The target was ribosomal protein L23a from Boreoeutheria, possibly a single domain of it.

Target sequence: MKKIEDNNTLVFIVDVKANKHQIKQTVKKLYDIDVAKVNTLIRPDGEKKAYVQLAPDYDALDVANKIGII

Starting nanobody, numbered sequentially along the chain: DVQLVESGGGLVQAGGSLRVSCAASGRTSGLETMGWFRQAPGKEREFVAAINLIIIITYYADSVKGRFTISRDSAKNTVYLQMNSLKPEDTAVYYCAAIDDPTTLRRYSSEEYNYWGQGTQVTVSS

Folding the sequences together gives this model.
């Protein structure tokens, strides 16, 4: 399962009831980073994924290594 | 306001398993993290496990990694702690706790938790 996508983006599994604002604020507070944009989709299996694009001054690979999602 | 009610505690032999539950009620839509702490007689309350309710990330104390699993049923606003390979040292009152507005990255610190349950006794006999 890919944890990093193109365009400086981290991928999370999120609660199906979570909206984009909640996800953005949670990621900002939890990892102390700036988030440019959040997109979500619900997969056919019912799992919700969030695609969290980081602000340009943060690097998704560096952040992923720091927080242990490799 | 949020109420937390633990259940499922009891007596179990060493090497056994037990699942404790924590049901949340009230204004639960604002909760960010739920977790478990435990306190043995004469000891400080210590962190056991936590789960972020938004981005579904789990945290474990080193002493329980590989033996305990925290999980959530969002339809029931309930968090579970599955405790396997129990040891006498796991004997404690297990408290459910929750955060609605975290100020730090530290989910293992009891000071970050706004809401607490009454606790459920888990006793592991040798």

All structures and effects described here are a structural model's predictions, plausible but never checked by measurement.

The first candidate, E112D, was predicted to leave binding essentially unchanged. The change shortened an acidic side chain in the binder's CDR3 while preserving its charge. Neither version made a lasting contact with the target, so there was little to gain or lose. The starting design remained the baseline.

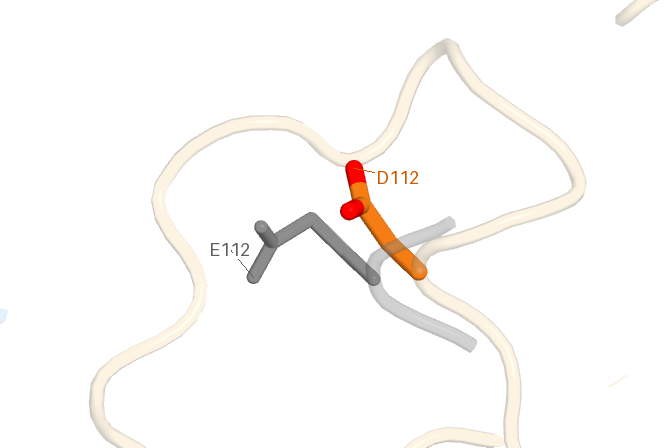
E112D is shown with no target residue near enough to draw; in the close-ups, old side chains are gray, new ones orange and target residues blue. In every panel, a dashed line is a polar contact in that particular model; only those that persist from model to model count as bonds in the text.

L105S, also in CDR3, was predicted to boost binding. Leucine had rested against L30 on a target helix, and the smaller, polar serine did too, so the contacts did not explain the gain. A large hydrophobic side chain was apparently unnecessary here, even beside a hydrophobic partner. This candidate became the baseline.

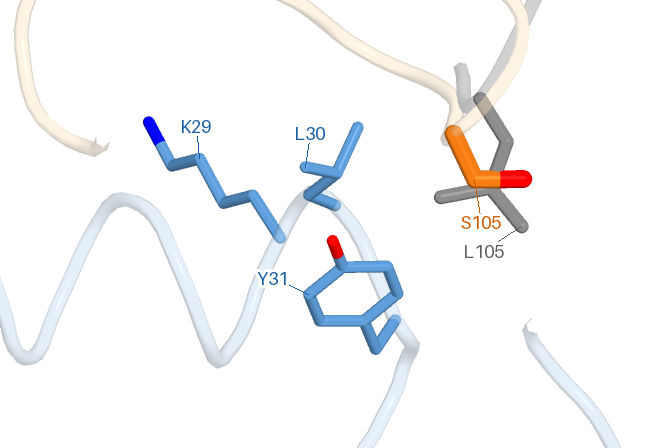
L105S is shown beside target residues K29, L30 and Y31.

For I99S/T103K, the predicted effect was positive. Neither CDR3 position had held on to the target before, and S99 still did not. The long lysine at 103, however, lay against the target's K29 and formed a salt bridge with its D32. Elsewhere, binder E32 gained a hydrogen bond to target T26, and framework S74 bonded to target D15 and K17, while S105 loosened from L30. The new charge pair was a plausible source of the gain, though neither change was tested alone. Both entered the baseline.

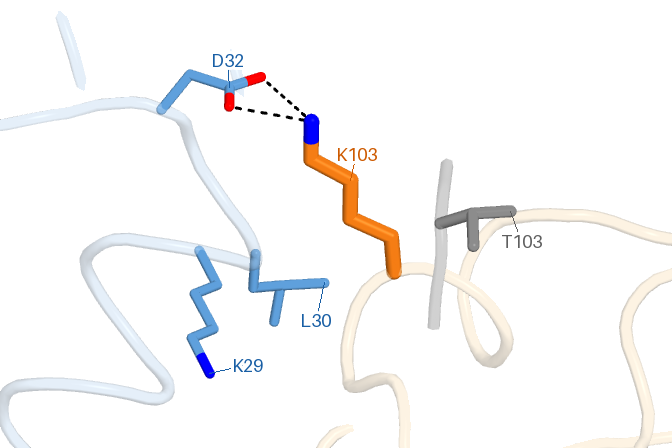
T103K is shown with target K29, L30 and D32, the old binder overlaid on the new pose.

I57Y/S105N/R106S was predicted to bind far worse. In CDR3, R106 had lain against target L30 and hydrogen-bonded to its backbone, using an arginine's long stem and polar tip together. Serine did neither. Y57 in CDR2 and N105 only brushed the target, like the residues they replaced. Binder E32 traded its bond to T26 for a salt bridge with target K29, and S74 lost its bonds. Removing the arginine was a likely cause, but could not be separated from the other changes. The baseline stood.

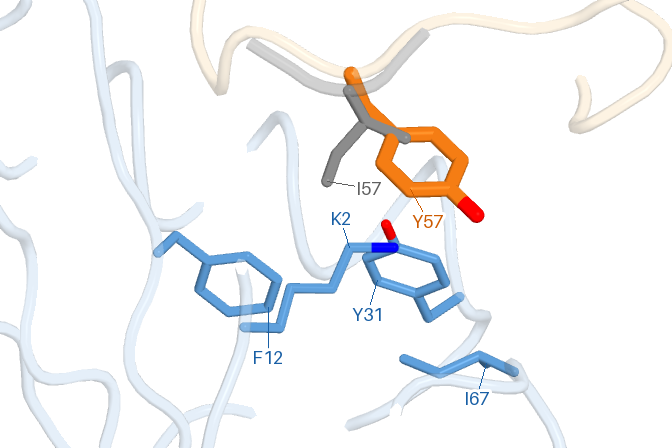
I57Y is shown near target K2, F12, Y31 and I67.

I55V was predicted to be harmless, though no real improvement. This CDR2 isoleucine sat in a largely hydrophobic patch between a target strand and helix, touching F12, V14, T26, V27, L30 and Y31. Valine, one carbon smaller, kept F12, V14 and T26 and gave up the rest, suggesting that the extra reach mattered little. The baseline retained isoleucine.

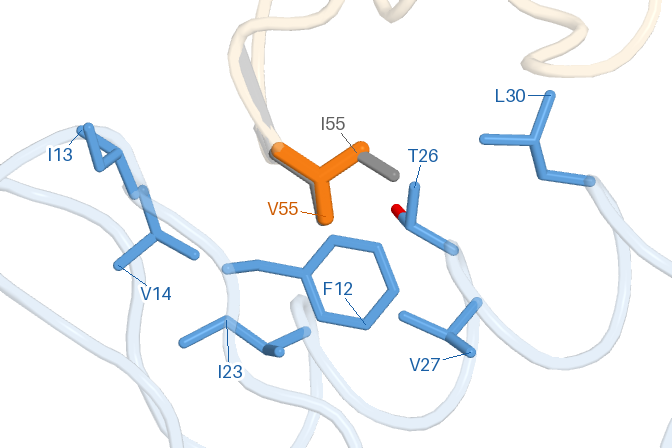
I55V is shown among target F12, I13, V14, I23, T26, V27 and L30.

With N52K/L53H/I54H in CDR2, predicted binding was sharply reduced. N52 and L53 had only grazed the target, but I54 had nestled against Q22, I23 and T26 of the helix while its backbone hydrogen-bonded to the backbone of target D15. The candidate could not be placed reliably on the target, leaving no new contacts to interpret. A polar ring may have fitted poorly in the isoleucine's space, although the other changes could also have contributed. None was kept.

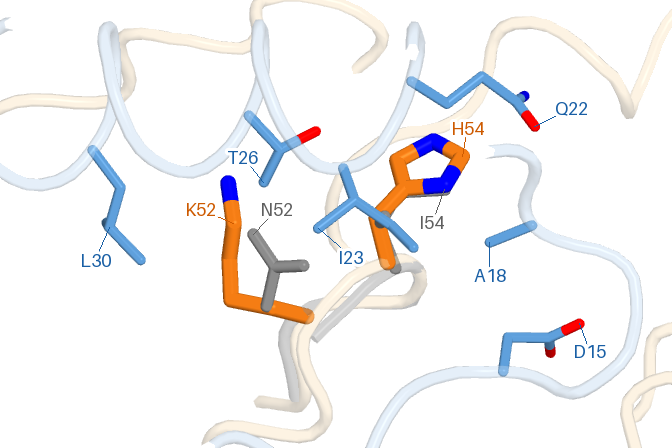
I54H and N52K are overlaid on the earlier design's pose, near target D15, A18, Q22, I23, T26 and L30.

E111P made no appreciable difference to predicted binding. Proline removed a charge and restricted the CDR3 backbone, which can be disruptive, but this position engaged the target neither before nor after. The baseline stayed as it was.

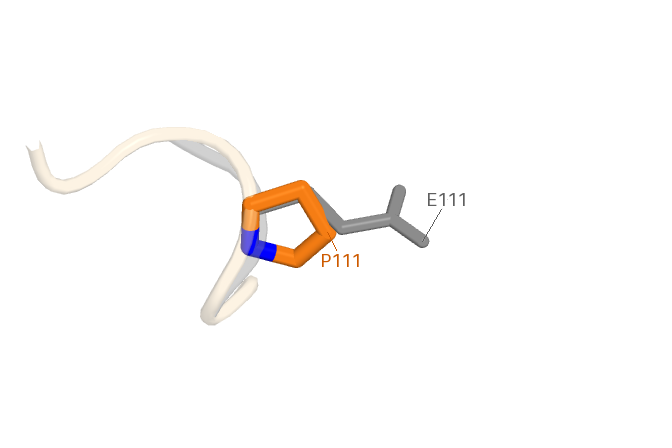
E111P is shown with no target residue close enough to appear.

N52T/I54S/I55E was predicted to be very harmful. Besides altering the lightly engaged N52, it replaced both isoleucines that lay against the target's helix, and the model found no dependable binding arrangement. Serine would offer little nonpolar surface to I23, and glutamate would bring a charge among F12, V14 and L30, where shedding its water would be costly. Either could have accounted for the loss, and the candidate was dropped.

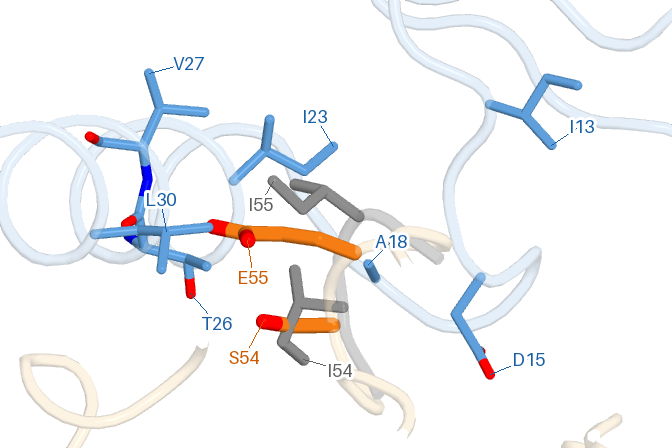
I55E and I54S are overlaid on the earlier design's pose, near target I13, D15, A18, I23, T26, V27 and L30.

G30S/T33L/K103S was predicted to diminish binding. The two CDR1 positions stayed out of steady contact, while serine at 103 gave up the lysine's contact with target K29 and its salt bridge to D32. Binder E32 and D101 paired with K29, and I56 gained a backbone bond to target I13, but E32 lost T26 and I55 lost V14 and Y31. The result supported a role for K103 without isolating it. The baseline was unchanged.

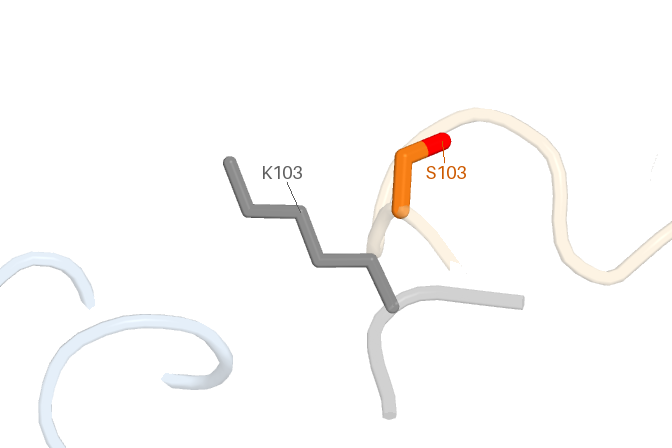
K103S is shown with the old binder overlaid on the new pose and no target residue within drawing range.

For I54L, the predicted effect was strongly negative. Leucine preserved the backbone bond to target D15 and the contacts with Q22, I23 and T26, and even reached A18. The only loss was between neighboring I55 and target T26, so the contacts hardly explained a drop this large. Because leucine matches isoleucine in size but branches farther from the backbone, the site probably depended on shape as well as hydrophobicity. I54 stayed.

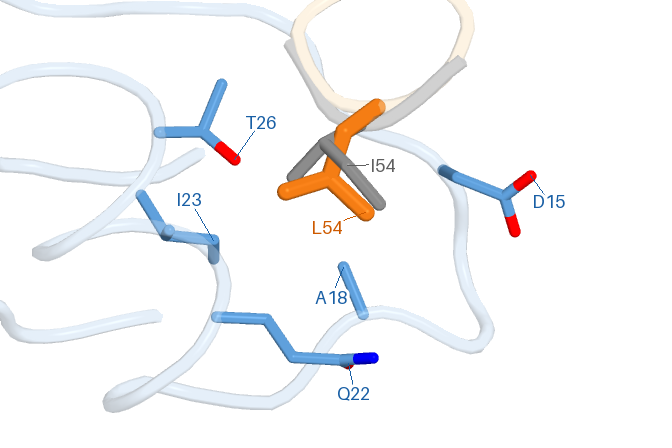
I54L is shown against target D15, A18, Q22, I23 and T26.

S29N/I54Q was predicted to bind much worse, and gave no trustworthy placement on the target. S29 in CDR1 had made no stable contact, so suspicion fell on position 54. Glutamine lacked isoleucine's early branch and would bring a polar amide toward target I23. Neither change was carried forward.

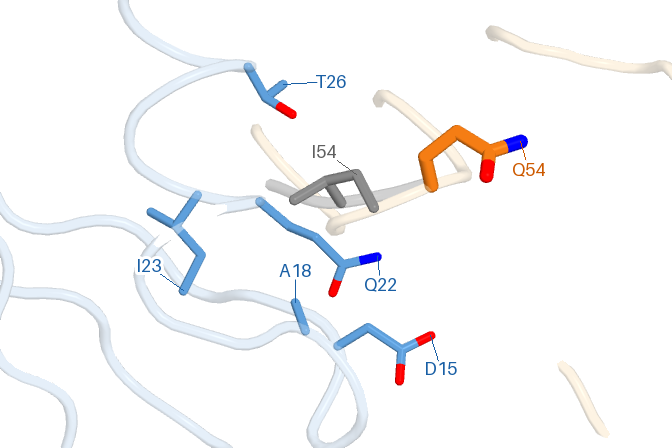
I54Q is shown with target D15, A18, Q22, I23 and T26.

I54Y/R106V was predicted to diminish binding greatly. Tyrosine kept the backbone bond to target D15, but its ring lay against A18 and Q22 and no longer met I23 or T26. Valine at 106 lost the arginine's hold on L30. Binder E32 again switched from T26 to K29, and I55 and P102 lost contact with Y31 and K29, respectively. A new backbone bond from I56 to target I13 evidently did not compensate. With two well-engaged positions altered together, the blame could not be divided, and the baseline held.

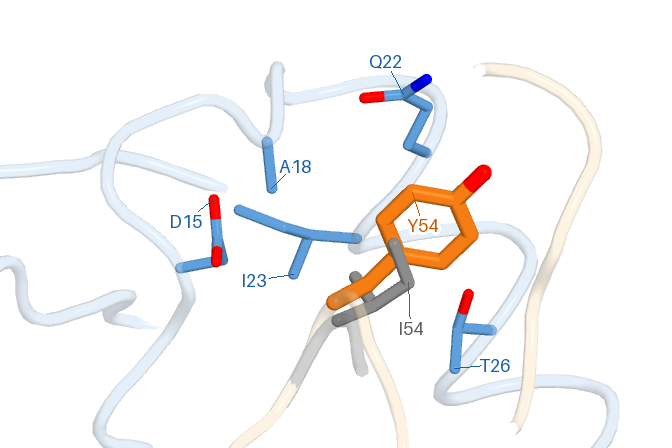
I54Y is shown beside target D15, A18, Q22, I23 and T26.

Predicted binding was improved by I55V/I57Q/D100Y. V55 made the same reduced contacts as before. At 57, isoleucine had merely skimmed target F12 and Y31, whereas glutamine lay against F12 and hydrogen-bonded to Y31, its flexible stem and amide suiting an aromatic surface with a hydroxyl group. Binder E32 and R106 also settled against T26 and Y31, respectively, while K103 eased away from K29. Since I55V alone had been neutral and Y100 in CDR3 made no steady contact, Q57 was the likeliest contributor, though an indirect effect of D100Y remained possible. All three joined the baseline.

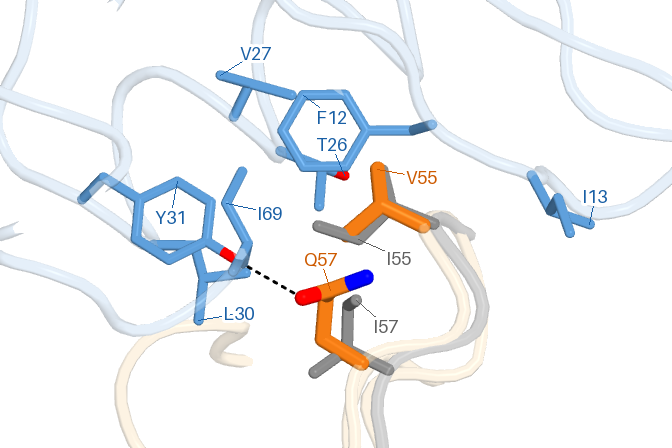
I55V and I57Q are shown among target F12, I13, T26, V27, L30, Y31 and I69.

Y59F/S105T/R106I was predicted to be harmful. F59 in CDR2 sat more firmly on target L30 than tyrosine had, and T105 touched the helix only lightly. Isoleucine at 106 lost the contacts with L30 and Y31 and had no side-chain donor for the bond to L30's backbone. Binder E32 left T26 for K29, and I54 lost I23, although I56 and P102 gained backbone bonds. Hydrophobic bulk seemed a poor substitute for arginine, and the candidate was set aside.

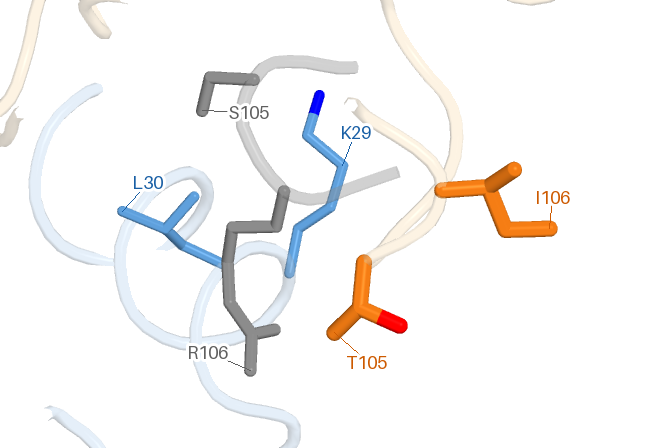
R106I and S105T are shown near target K29 and L30, the old binder overlaid on the new pose.

G30D/S105P/E112D was predicted to bind far worse. Binder positions 30 and 112 stayed clear of the target, and proline gave up serine's faint touch on L30. The other losses were indirect: E32, Q57 and R106 no longer rested on target T26, F12 and Y31, respectively. E112D had been neutral in the starting design, so proline may have distorted the loop beside R106, or losing the flexible glycine may have disturbed CDR1. The baseline was retained.

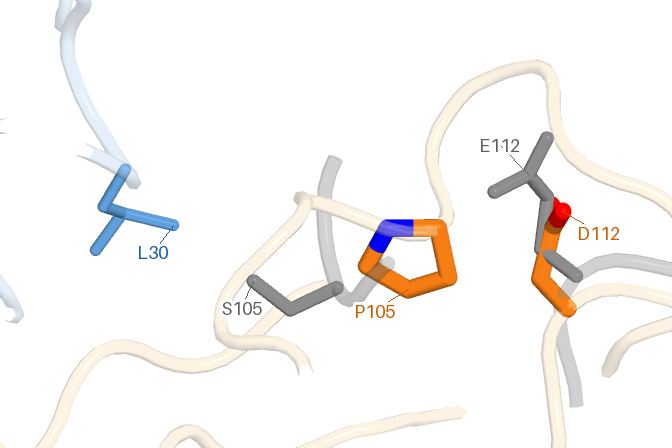
S105P and E112D are shown with target L30.

E111P, tried on the updated baseline, was again predicted to be harmless. Neither glutamate nor proline held any contact with the target, and with no clear gain the change was left out.

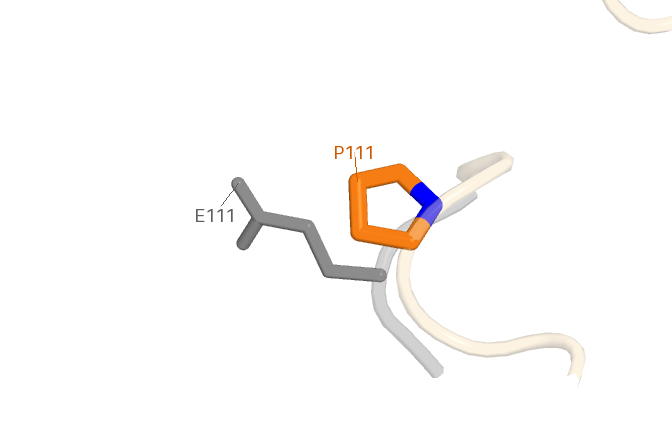
E111P is shown with no target residue near enough to draw.

With P102F/S105N/R106G in CDR3, the predicted effect was heavily negative. The compact proline had fitted against T26, K29 and L30 on the target helix, whereas phenylalanine kept only L30. N105 and G106 made no lasting contact, so the arginine's interactions with L30 and Y31 vanished. Binder E32 moved from T26 to K29, and I54 lost I23, while I56 bonded to target I13. The loop probably lost both fit and rigidity, and none of the changes was adopted.

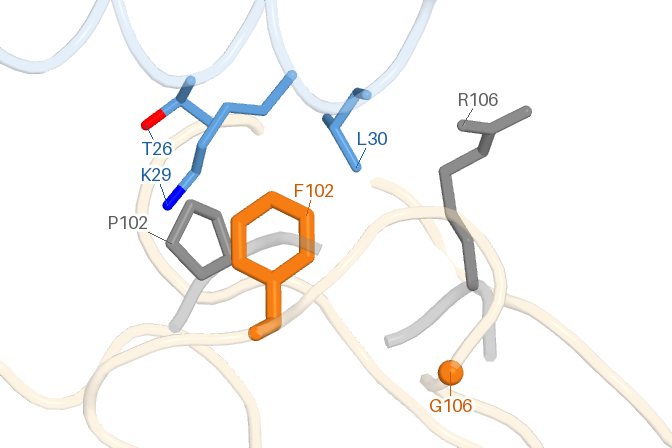
P102F and R106G are shown near target T26, K29 and L30, the old binder overlaid on the new pose.

The best design overall carried I55V/I57Q/I99S/D100Y/T103K/L105S. It was predicted to bind far better than the starting nanobody, with a confidently modelled interface.

Its sequence: DVQLVESGGGLVQAGGSLRVSCAASGRTSGLETMGWFRQAPGKEREFVAAINLIVIQTYYADSVKGRFTISRDSAKNTVYLQMNSLKPEDTAVYYCAASYDPKTSRRYSSEEYNYWGQGTQVTVSS

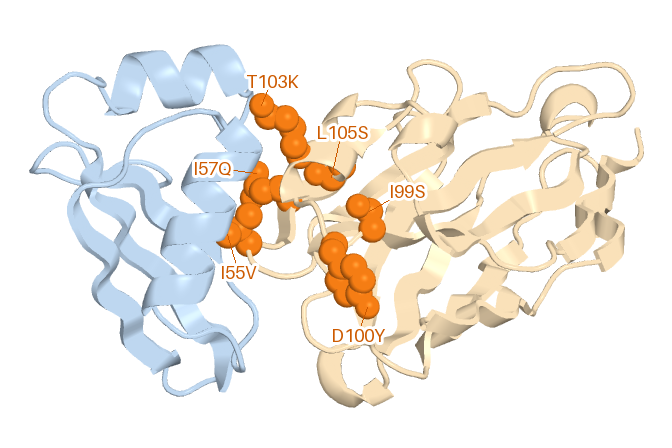
The final complex is shown with the target in pale blue, the binder in pale orange and the side chains that differ from the start as orange spheres.

The predictions favored a hydrophobic stretch of CDR2 laid between the target's strand and helix. Binder position 54 was best as isoleucine, against target I23 and T26 with a backbone bond to D15; even leucine was strongly disfavored. Position 55 accepted valine or isoleucine against F12, V14 and T26, and I56 covered I13 and V14. Glutamine suited position 57, lying on F12 and bonding to Y31.

Around that core, the predictions favored proline at 102 against the helix, serine at 105, lysine at 103 to pair with target D32, and arginine at 106 to meet L30 and Y31. Binder E32 and S74 added hydrogen bonds to target T26 and D15. The evidence for K103, P102 and R106 came only from combined changes, but every candidate that removed one was predicted to bind worse. The predictions argued against replacing I54, putting charge into the hydrophobic patch, or trading away those CDR3 side chains, even when new salt bridges to target K29 appeared. The changes tried at positions 111 and 112, away from the interface, offered nothing on their own.